A nanobody against staphylococcal 6-carboxy-5,6,7,8-tetrahydropterin synthase

A helical proline, its nonpolar ring set among polar neighbours, marked the site on Staphylococcus 6-carboxy-5,6,7,8-tetrahydropterin synthase where a nanobody was modelled. All structures and binding outcomes described here came from computation, not measurement.

Target sequence: MTKFDYVRPPQHFARHHKTLIVIKHYAFTCDNRVYFSDTRYVDLEQHTYQLEVELWSKTDDQGMAVDFKEIDAVYNHYLAPKLEGQLINDTLPEMNTTVENIAHWIWQQFHAHLPEGVSLNTITLFETPDQGTKLTRNIMAQ

Starting nanobody: QVQLVETGGGLVQPGGSLRLSCTASGFTLSDYVVTWYRQAPGKQRELVAVIRFIDDRTNYTDSVRGRFTISRDNTKNMVYLQMNSLKPEDTAVYYCNVAALFSWGQGTQVTVSS

Predicted complex (target, then binder):
Amino acid sequence: MTKFDYVRPPQHFARHHKTLIVIKHYAFTCDNRVYFSDTRYVDLEQHTYQLEVELWSKTDDQGMAVDFKEIDAVYNHYLAPKLEGQLINDTLPEMNTTVENIAHWIWQQFHAHLPEGVSLNTITLFETPDQGTKLTRNIMAQ
Amino acid sequence: QVQLVETGGGLVQPGGSLRLSCTASGFTLSDYVVTWYRQAPGKQRELVAVIRFIDDRTNYTDSVRGRFTISRDNTKNMVYLQMNSLKPEDTAVYYCNVAALFSWGQGTQVTVSS
Repeated sequence: MTKFDYVRPPQHFARHHKTLIVIKHYAFTCDNRVYFSDTRYVDLEQHTYQLEVELWSKTDDQGMAVDFKEIDAVYNHYLAPKLEGQLINDTLPEMNTTVENIAHWIWQQFHAHLPEGVSLNTITLFETPDQGTKLTRNIMAQ
Repeated sequence: QVQLVETGGGLVQPGGSLRLSCTASGFTLSDYVVTWYRQAPGKQRELVAVIRFIDDRTNYTDSVRGRFTISRDNTKNMVYLQMNSLKPEDTAVYYCNVAALFSWGQGTQVTVSS
């Protein structure tokens, strides 16, 4: 017996069918060597990045946008194995693993694997609580 | 409701062993990258071990490599951390986590002391 036992489904599930932005936040911890030149670099050990993903999704007849589990499946399948607990110089494509290049790689993964009817609006990747980079649909279309 | 629960901590002497368990409810761990973290008093949370679902490959922070082993039992929906040759510097609260979730459990205390 719960406080919800009297609650019943509504006669009309949806109030609108507008496209709106849904938001997911992720964090990953990794090791990373970032280069200033061929011989000068910094080693970031146990470095945690904060990732915010904004996506366009249409509200369906049930009043629901995309199931967040579908977004999480993309992250967990294609991003987390390359990022969490890894030396990302080894797991990511050959590049200088700056916050800018990591964000671009993340964009490409979501862009390639999001389900139909869901599209990427914005990626924000924080390398510290107050520093990061942002990629938007408009930026990526340039 | 999605939950991760850590068990198996305790007090152990240097050189001893413990096995930590991570149990999930509300989802299937075999579909996720699972990570053990630890946090000692006054320190930031530190990644200890990770296991990937795709190929069950594992990785470890340098200070525990060769002493700790992460593994999973998909039939029980569990992940383990076998900790051998424990040292006082391993004293911490240990947490398991799934990368896509920002929910942390209470953790399990491991204390290595004479």

With each chain numbered sequentially, the proline was target Pro81. The binder's CDR1 and CDR2 covered the target from Asn76 to Gly85, CDR3 lay against target His25, Tyr26 and Asn76, and the framework reached target Thr29, Gln46, Glu84 and Gly85.

After Val50Ser in CDR2, the binder was predicted to bind far more loosely. Valine had rested against target Glu84 and Gly85, whereas the serine variant could not be placed reliably. The smaller, polar side chain probably covered this loop too poorly.

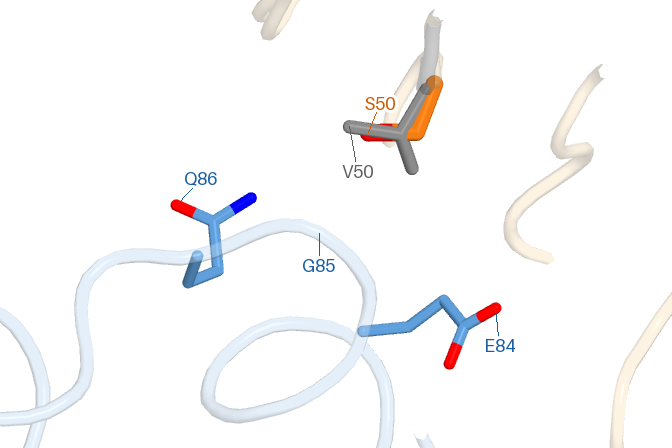
Val50Ser overlaid on the parent pose, with the old side chain gray, the new one orange, and target Glu84, Gly85 and Gln86 blue. Each close-up shows one of several predicted models, with close polar atoms joined by dashes; a bond that most other predictions lack is treated as absent in the text.

Predicted binding for the variant with Asp31Thr in CDR1 and Arg52Leu in CDR2 was stronger than for the parent sequence. Aspartate had only grazed target Asn76, while Thr31 formed a backbone hydrogen bond with it. Leu52 gave up arginine's hydrogen bond to the backbone of target Pro81 but still lay against that proline, a natural partner for an aliphatic side chain. Either swap could have been responsible, and both were carried forward.

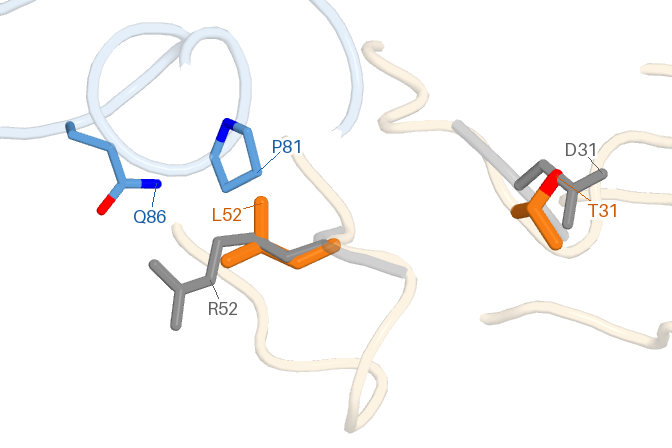
Arg52Leu and Asp31Thr, with target Pro81 and Gln86.

The Tyr32Glu swap in CDR1 seemed to hurt modelled binding badly. Tyrosine had leaned on target Asn76, and with glutamate no dependable pose emerged. A flexible carboxylate was presumably a poor substitute for the broad ring.

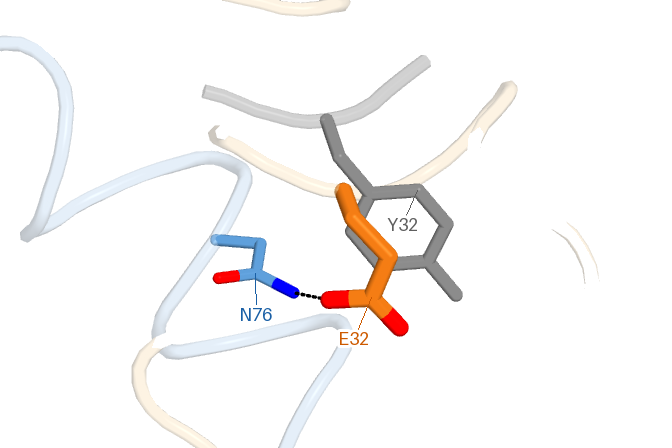
Tyr32Glu, with target Asn76.

After Thr31Asp and Val33Asn in CDR1, the binder was expected to hold far more weakly. Both parent residues had made backbone hydrogen bonds to target Asn76, and valine had covered target Ala80 and Pro81. The variant had no convincing placement. An amide facing that nonpolar patch may have been costly, but its effect could not be separated from the reversion at position 31.

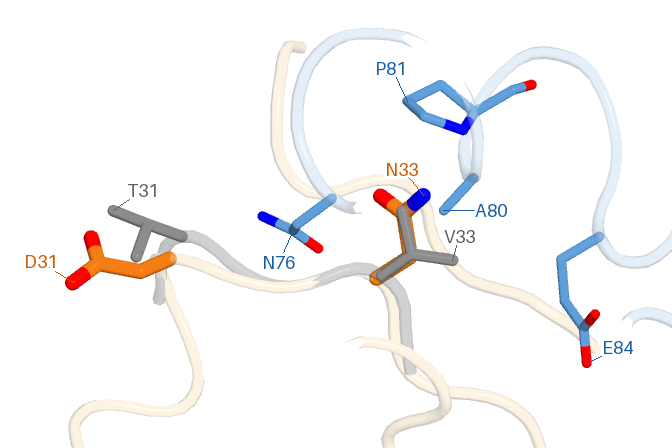
Val33Asn and Thr31Asp overlaid on the parent pose, with target Asn76, Ala80, Pro81 and Glu84.

Computed affinity for the variant pairing Val33Asn with Leu52Asn was far below the parent's. Asn33 kept target Ala80 but lost Pro81 and the backbone bond to Asn76, while Asn52 still met the proline. The binder shifted, parting its Tyr37 and Leu47 from target Glu84 and its Phe53 from Pro81. Together, the amides probably made the proline's surroundings too polar.

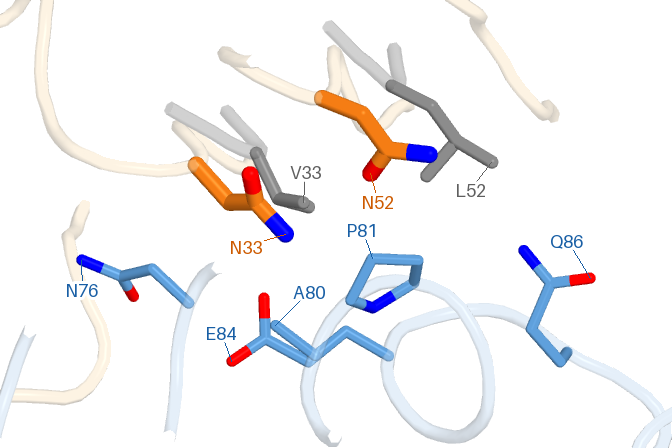
Val33Asn and Leu52Asn, with target Asn76, Ala80, Pro81, Glu84 and Gln86.

The Ala100Leu swap in CDR3 appeared to weaken predicted binding. Alanine had sat against target Asn76; leucine reached target Tyr26 and Asp72 instead, and binder Val33 lost its backbone bond to Asn76. The added bulk may have eased the binder away from the helix.

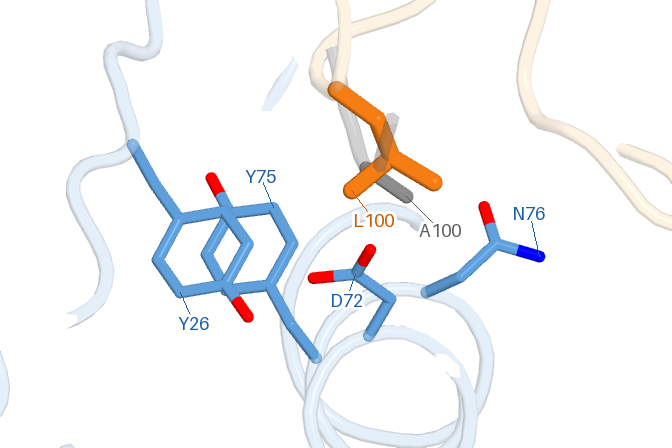
Ala100Leu, with target Tyr26, Asp72, Tyr75 and Asn76.

After Tyr32Arg and Ala100Ser, modelled binding was much looser. Both original side chains had touched target Asn76, and the variant found no reliable pose. Disturbing that shared packing was a plausible cause, though neither swap could be blamed alone.

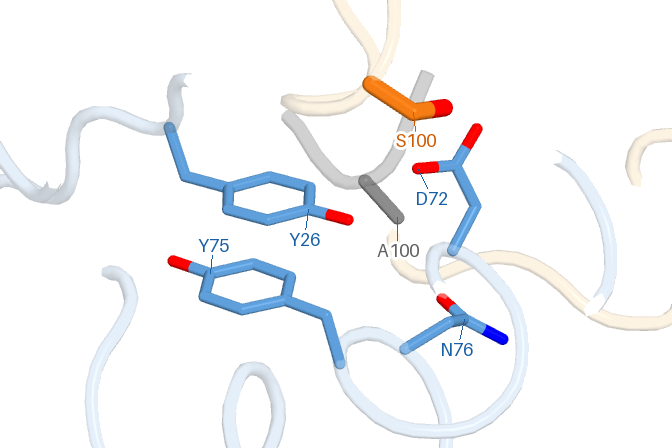
Ala100Ser overlaid on the parent pose, with target Tyr26, Asp72, Tyr75 and Asn76.

Predicted strength for the Ala100Gln variant was far lower than for the parent sequence. Like leucine, glutamine left target Asn76 for Asp72. Polar and nonpolar extensions had now both fared worse, suggesting that size mattered here.

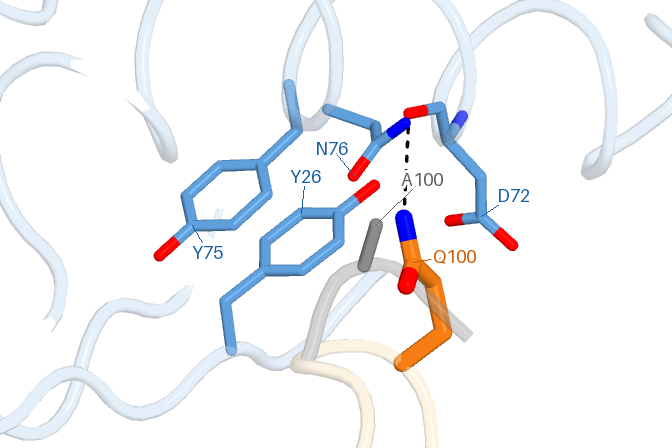
Ala100Gln, with target Tyr26, Asp72, Tyr75 and Asn76.

Combining Leu52Phe in CDR2 with Ala99Arg in CDR3 seemed to damage computed binding severely. Leucine had rested on target Pro81, and alanine had just brushed target Tyr26, Ala27, Tyr75 and Glu84. Either larger residue might have crowded the interface, but without a trustworthy pose the cause remained open.

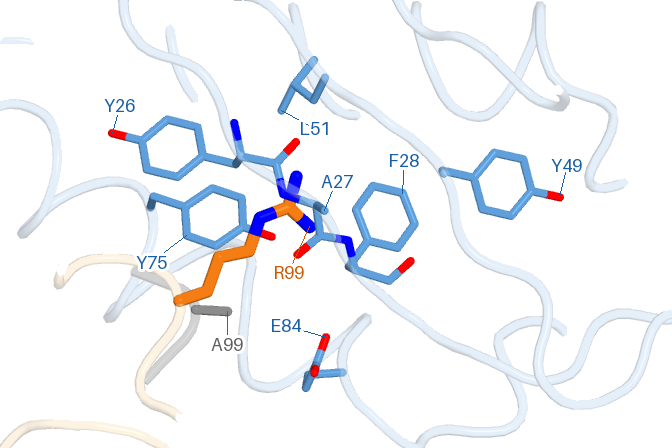
Ala99Arg overlaid on the parent pose, with target residues including Tyr26, Ala27, Tyr75 and Glu84.

After Val50Gln, the binder was predicted to bind much less tightly. Valine's contact with target Gly85 gave way to an uncertain placement. Glycine lets a partner approach its backbone closely, which probably suited compact valine better than a long amide.

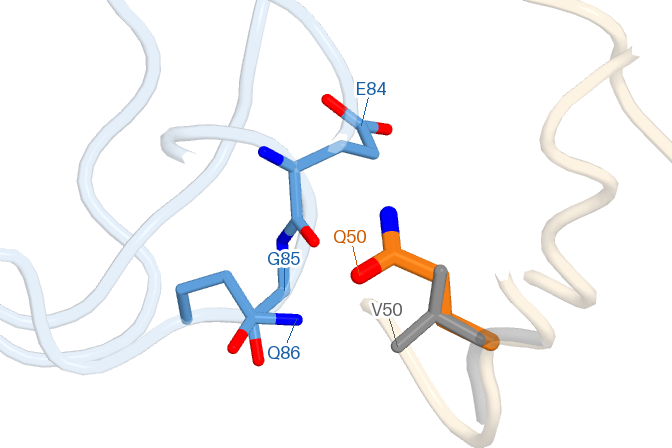
Val50Gln overlaid on the parent pose, with target Glu84, Gly85 and Gln86.

Expected affinity for the Thr35Ile variant, altered in CDR1, was about level with the parent's. Isoleucine met target Glu84 as threonine had. Binder Tyr37 lost its hydrogen bond to that glutamate and Leu47 its contact, at little apparent net cost. The swap was not kept.

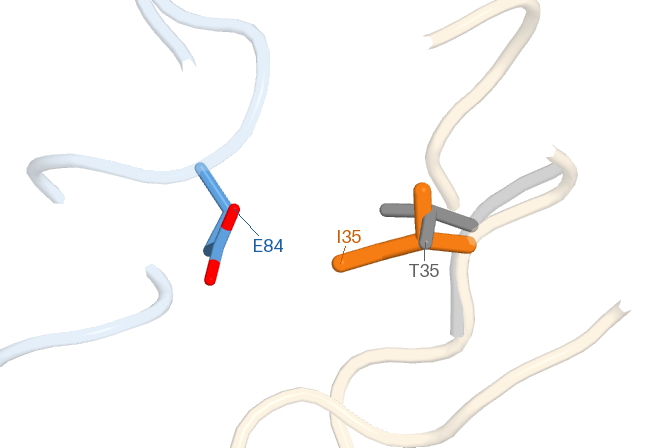
Thr35Ile, with target Glu84.

The CDR3 swaps Leu101Thr and Phe102Trp seemed to help predicted binding. Position 101 only skimmed target Asp72 before and after, while the ring at 102 moved from target His25 and Tyr26 to Ala27. These contacts did not reveal which swap mattered, and both entered the parent sequence.

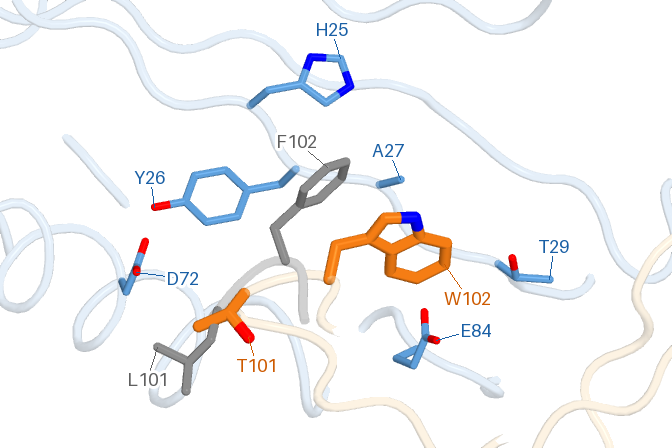
Phe102Trp and Leu101Thr, with target residues including His25, Tyr26, Ala27 and Asp72.

After Val50Phe, computed binding was far weaker. Valine had fitted against target Glu84 and Gly85, but the phenylalanine variant had no credible pose. Alongside serine and glutamine, this suggested that the position needed modest size as well as nonpolar character.

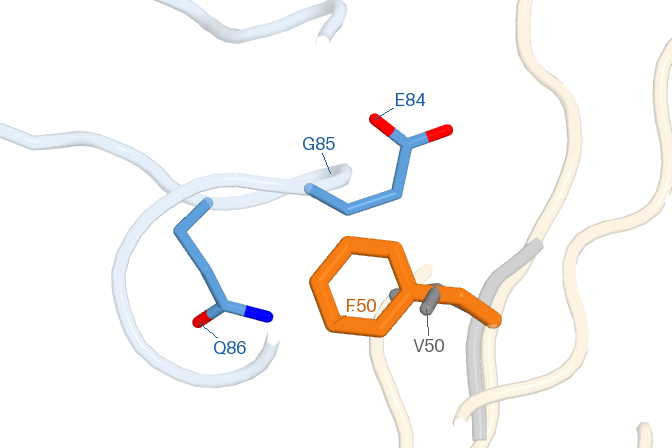
Val50Phe overlaid on the parent pose, with target Glu84, Gly85 and Gln86.

Modelled strength for the variant with Leu52Met in CDR2 and Asn97Met in CDR3 roughly matched the parent's. Met52 kept target Pro81 and extended to Gln86, while position 97 stayed at the fringe of target Glu84. Binder Thr35 and Arg57 gained hydrogen bonds to target Glu84 and Gln86 respectively, but binder Phe53 left the proline. Gains and losses may have cancelled, and neither swap was retained.

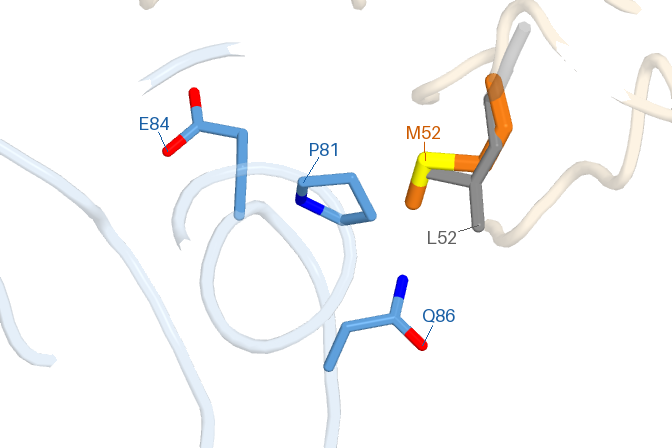
Leu52Met, with target Pro81, Glu84 and Gln86.

Phe53Tyr in CDR2 with Thr101Pro in CDR3 appeared to hurt predicted binding greatly. Phenylalanine had spanned target Asn76, His77 and Pro81, whereas threonine had scarcely reached target Asp72. The variant could not be positioned with confidence. A poorly accommodated hydroxyl or a loop constrained by proline could each have contributed.

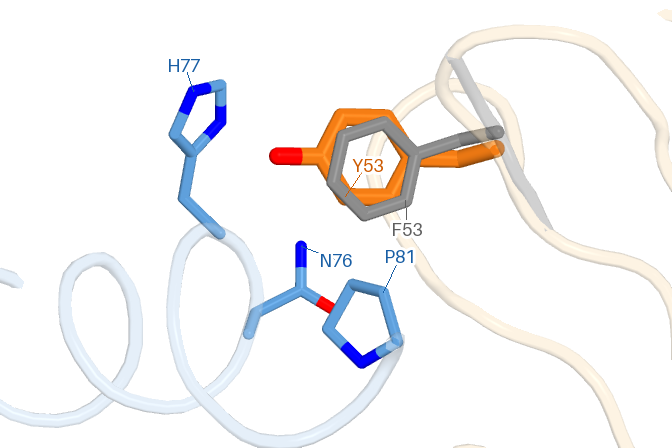
Phe53Tyr overlaid on the parent pose, with target Asn76, His77 and Pro81.

After Trp102Gly in CDR3, the binder was expected to bind more tightly. Tryptophan had lain on target Ala27, yet glycine made no lasting contact, and binder Tyr37 and Leu47 lost their hold on target Glu84. The contacts did not explain the gain, although glycine may have let the loop relax. The swap was carried forward.

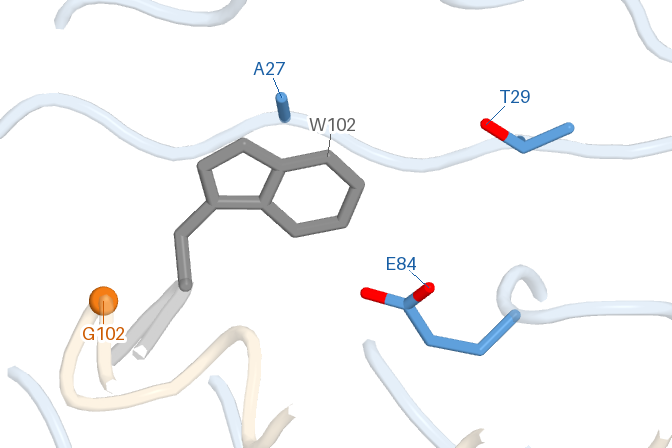
Trp102Gly, with target Ala27, Thr29 and Glu84.

Predicted affinity for the variant with Leu52Phe alone was far lower than for the parent sequence. Phenylalanine kept leucine's contact with target Pro81 and added Gln86, but binder Val50 came away from target Glu84. Flexible methionine had reached the same partners without evident penalty, so the rigid ring was the likely difficulty.

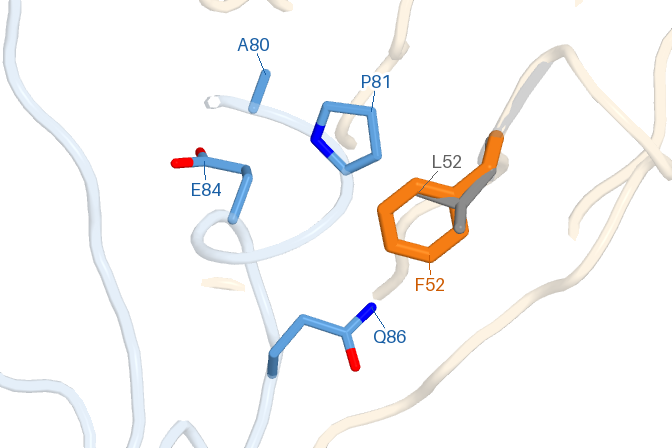
Leu52Phe, with target Ala80, Pro81, Glu84 and Gln86.

The best design therefore carried Asp31Thr, Arg52Leu, Leu101Thr and Phe102Gly, the last by way of tryptophan. It was predicted to bind far better than the starting nanobody, through a confidently modelled interface.

Final nanobody: QVQLVETGGGLVQPGGSLRLSCTASGFTLSTYVVTWYRQAPGKQRELVAVILFIDDRTNYTDSVRGRFTISRDNTKNMVYLQMNSLKPEDTAVYYCNVAATGSWGQGTQVTVSS

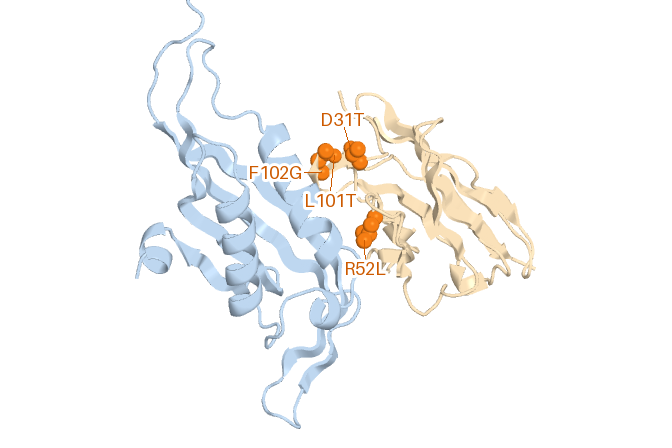
The final complex, with the target pale blue, the binder pale orange and side chains that differ from the start as orange spheres.

Overall, the predictions favored a nonpolar surround for target Pro81, built from binder Val33, Phe53 and a leucine, or perhaps methionine, at 52. They favored holding target Asn76 through backbone hydrogen bonds at binder positions 31 and 33, with aromatic Tyr32 and small Ala100 alongside. Against target Glu84 and Gly85, compact Val50 outperformed every replacement tried. Hydrogen bonds from binder Tyr37, Asn59 and Thr61 to target Thr29, the Gly85 backbone and Gln46, respectively, rounded out the interface together with binder Leu47. The bond from Tyr37 to target Glu84 appeared dispensable, as did a side chain at binder position 102.

In the binder, the predictions disfavored polar or bulky residues at 50, longer side chains at 100, phenylalanine at 52 and a charged replacement for Tyr32. Asparagine at 33 also looked best avoided, although it was only tried alongside other swaps.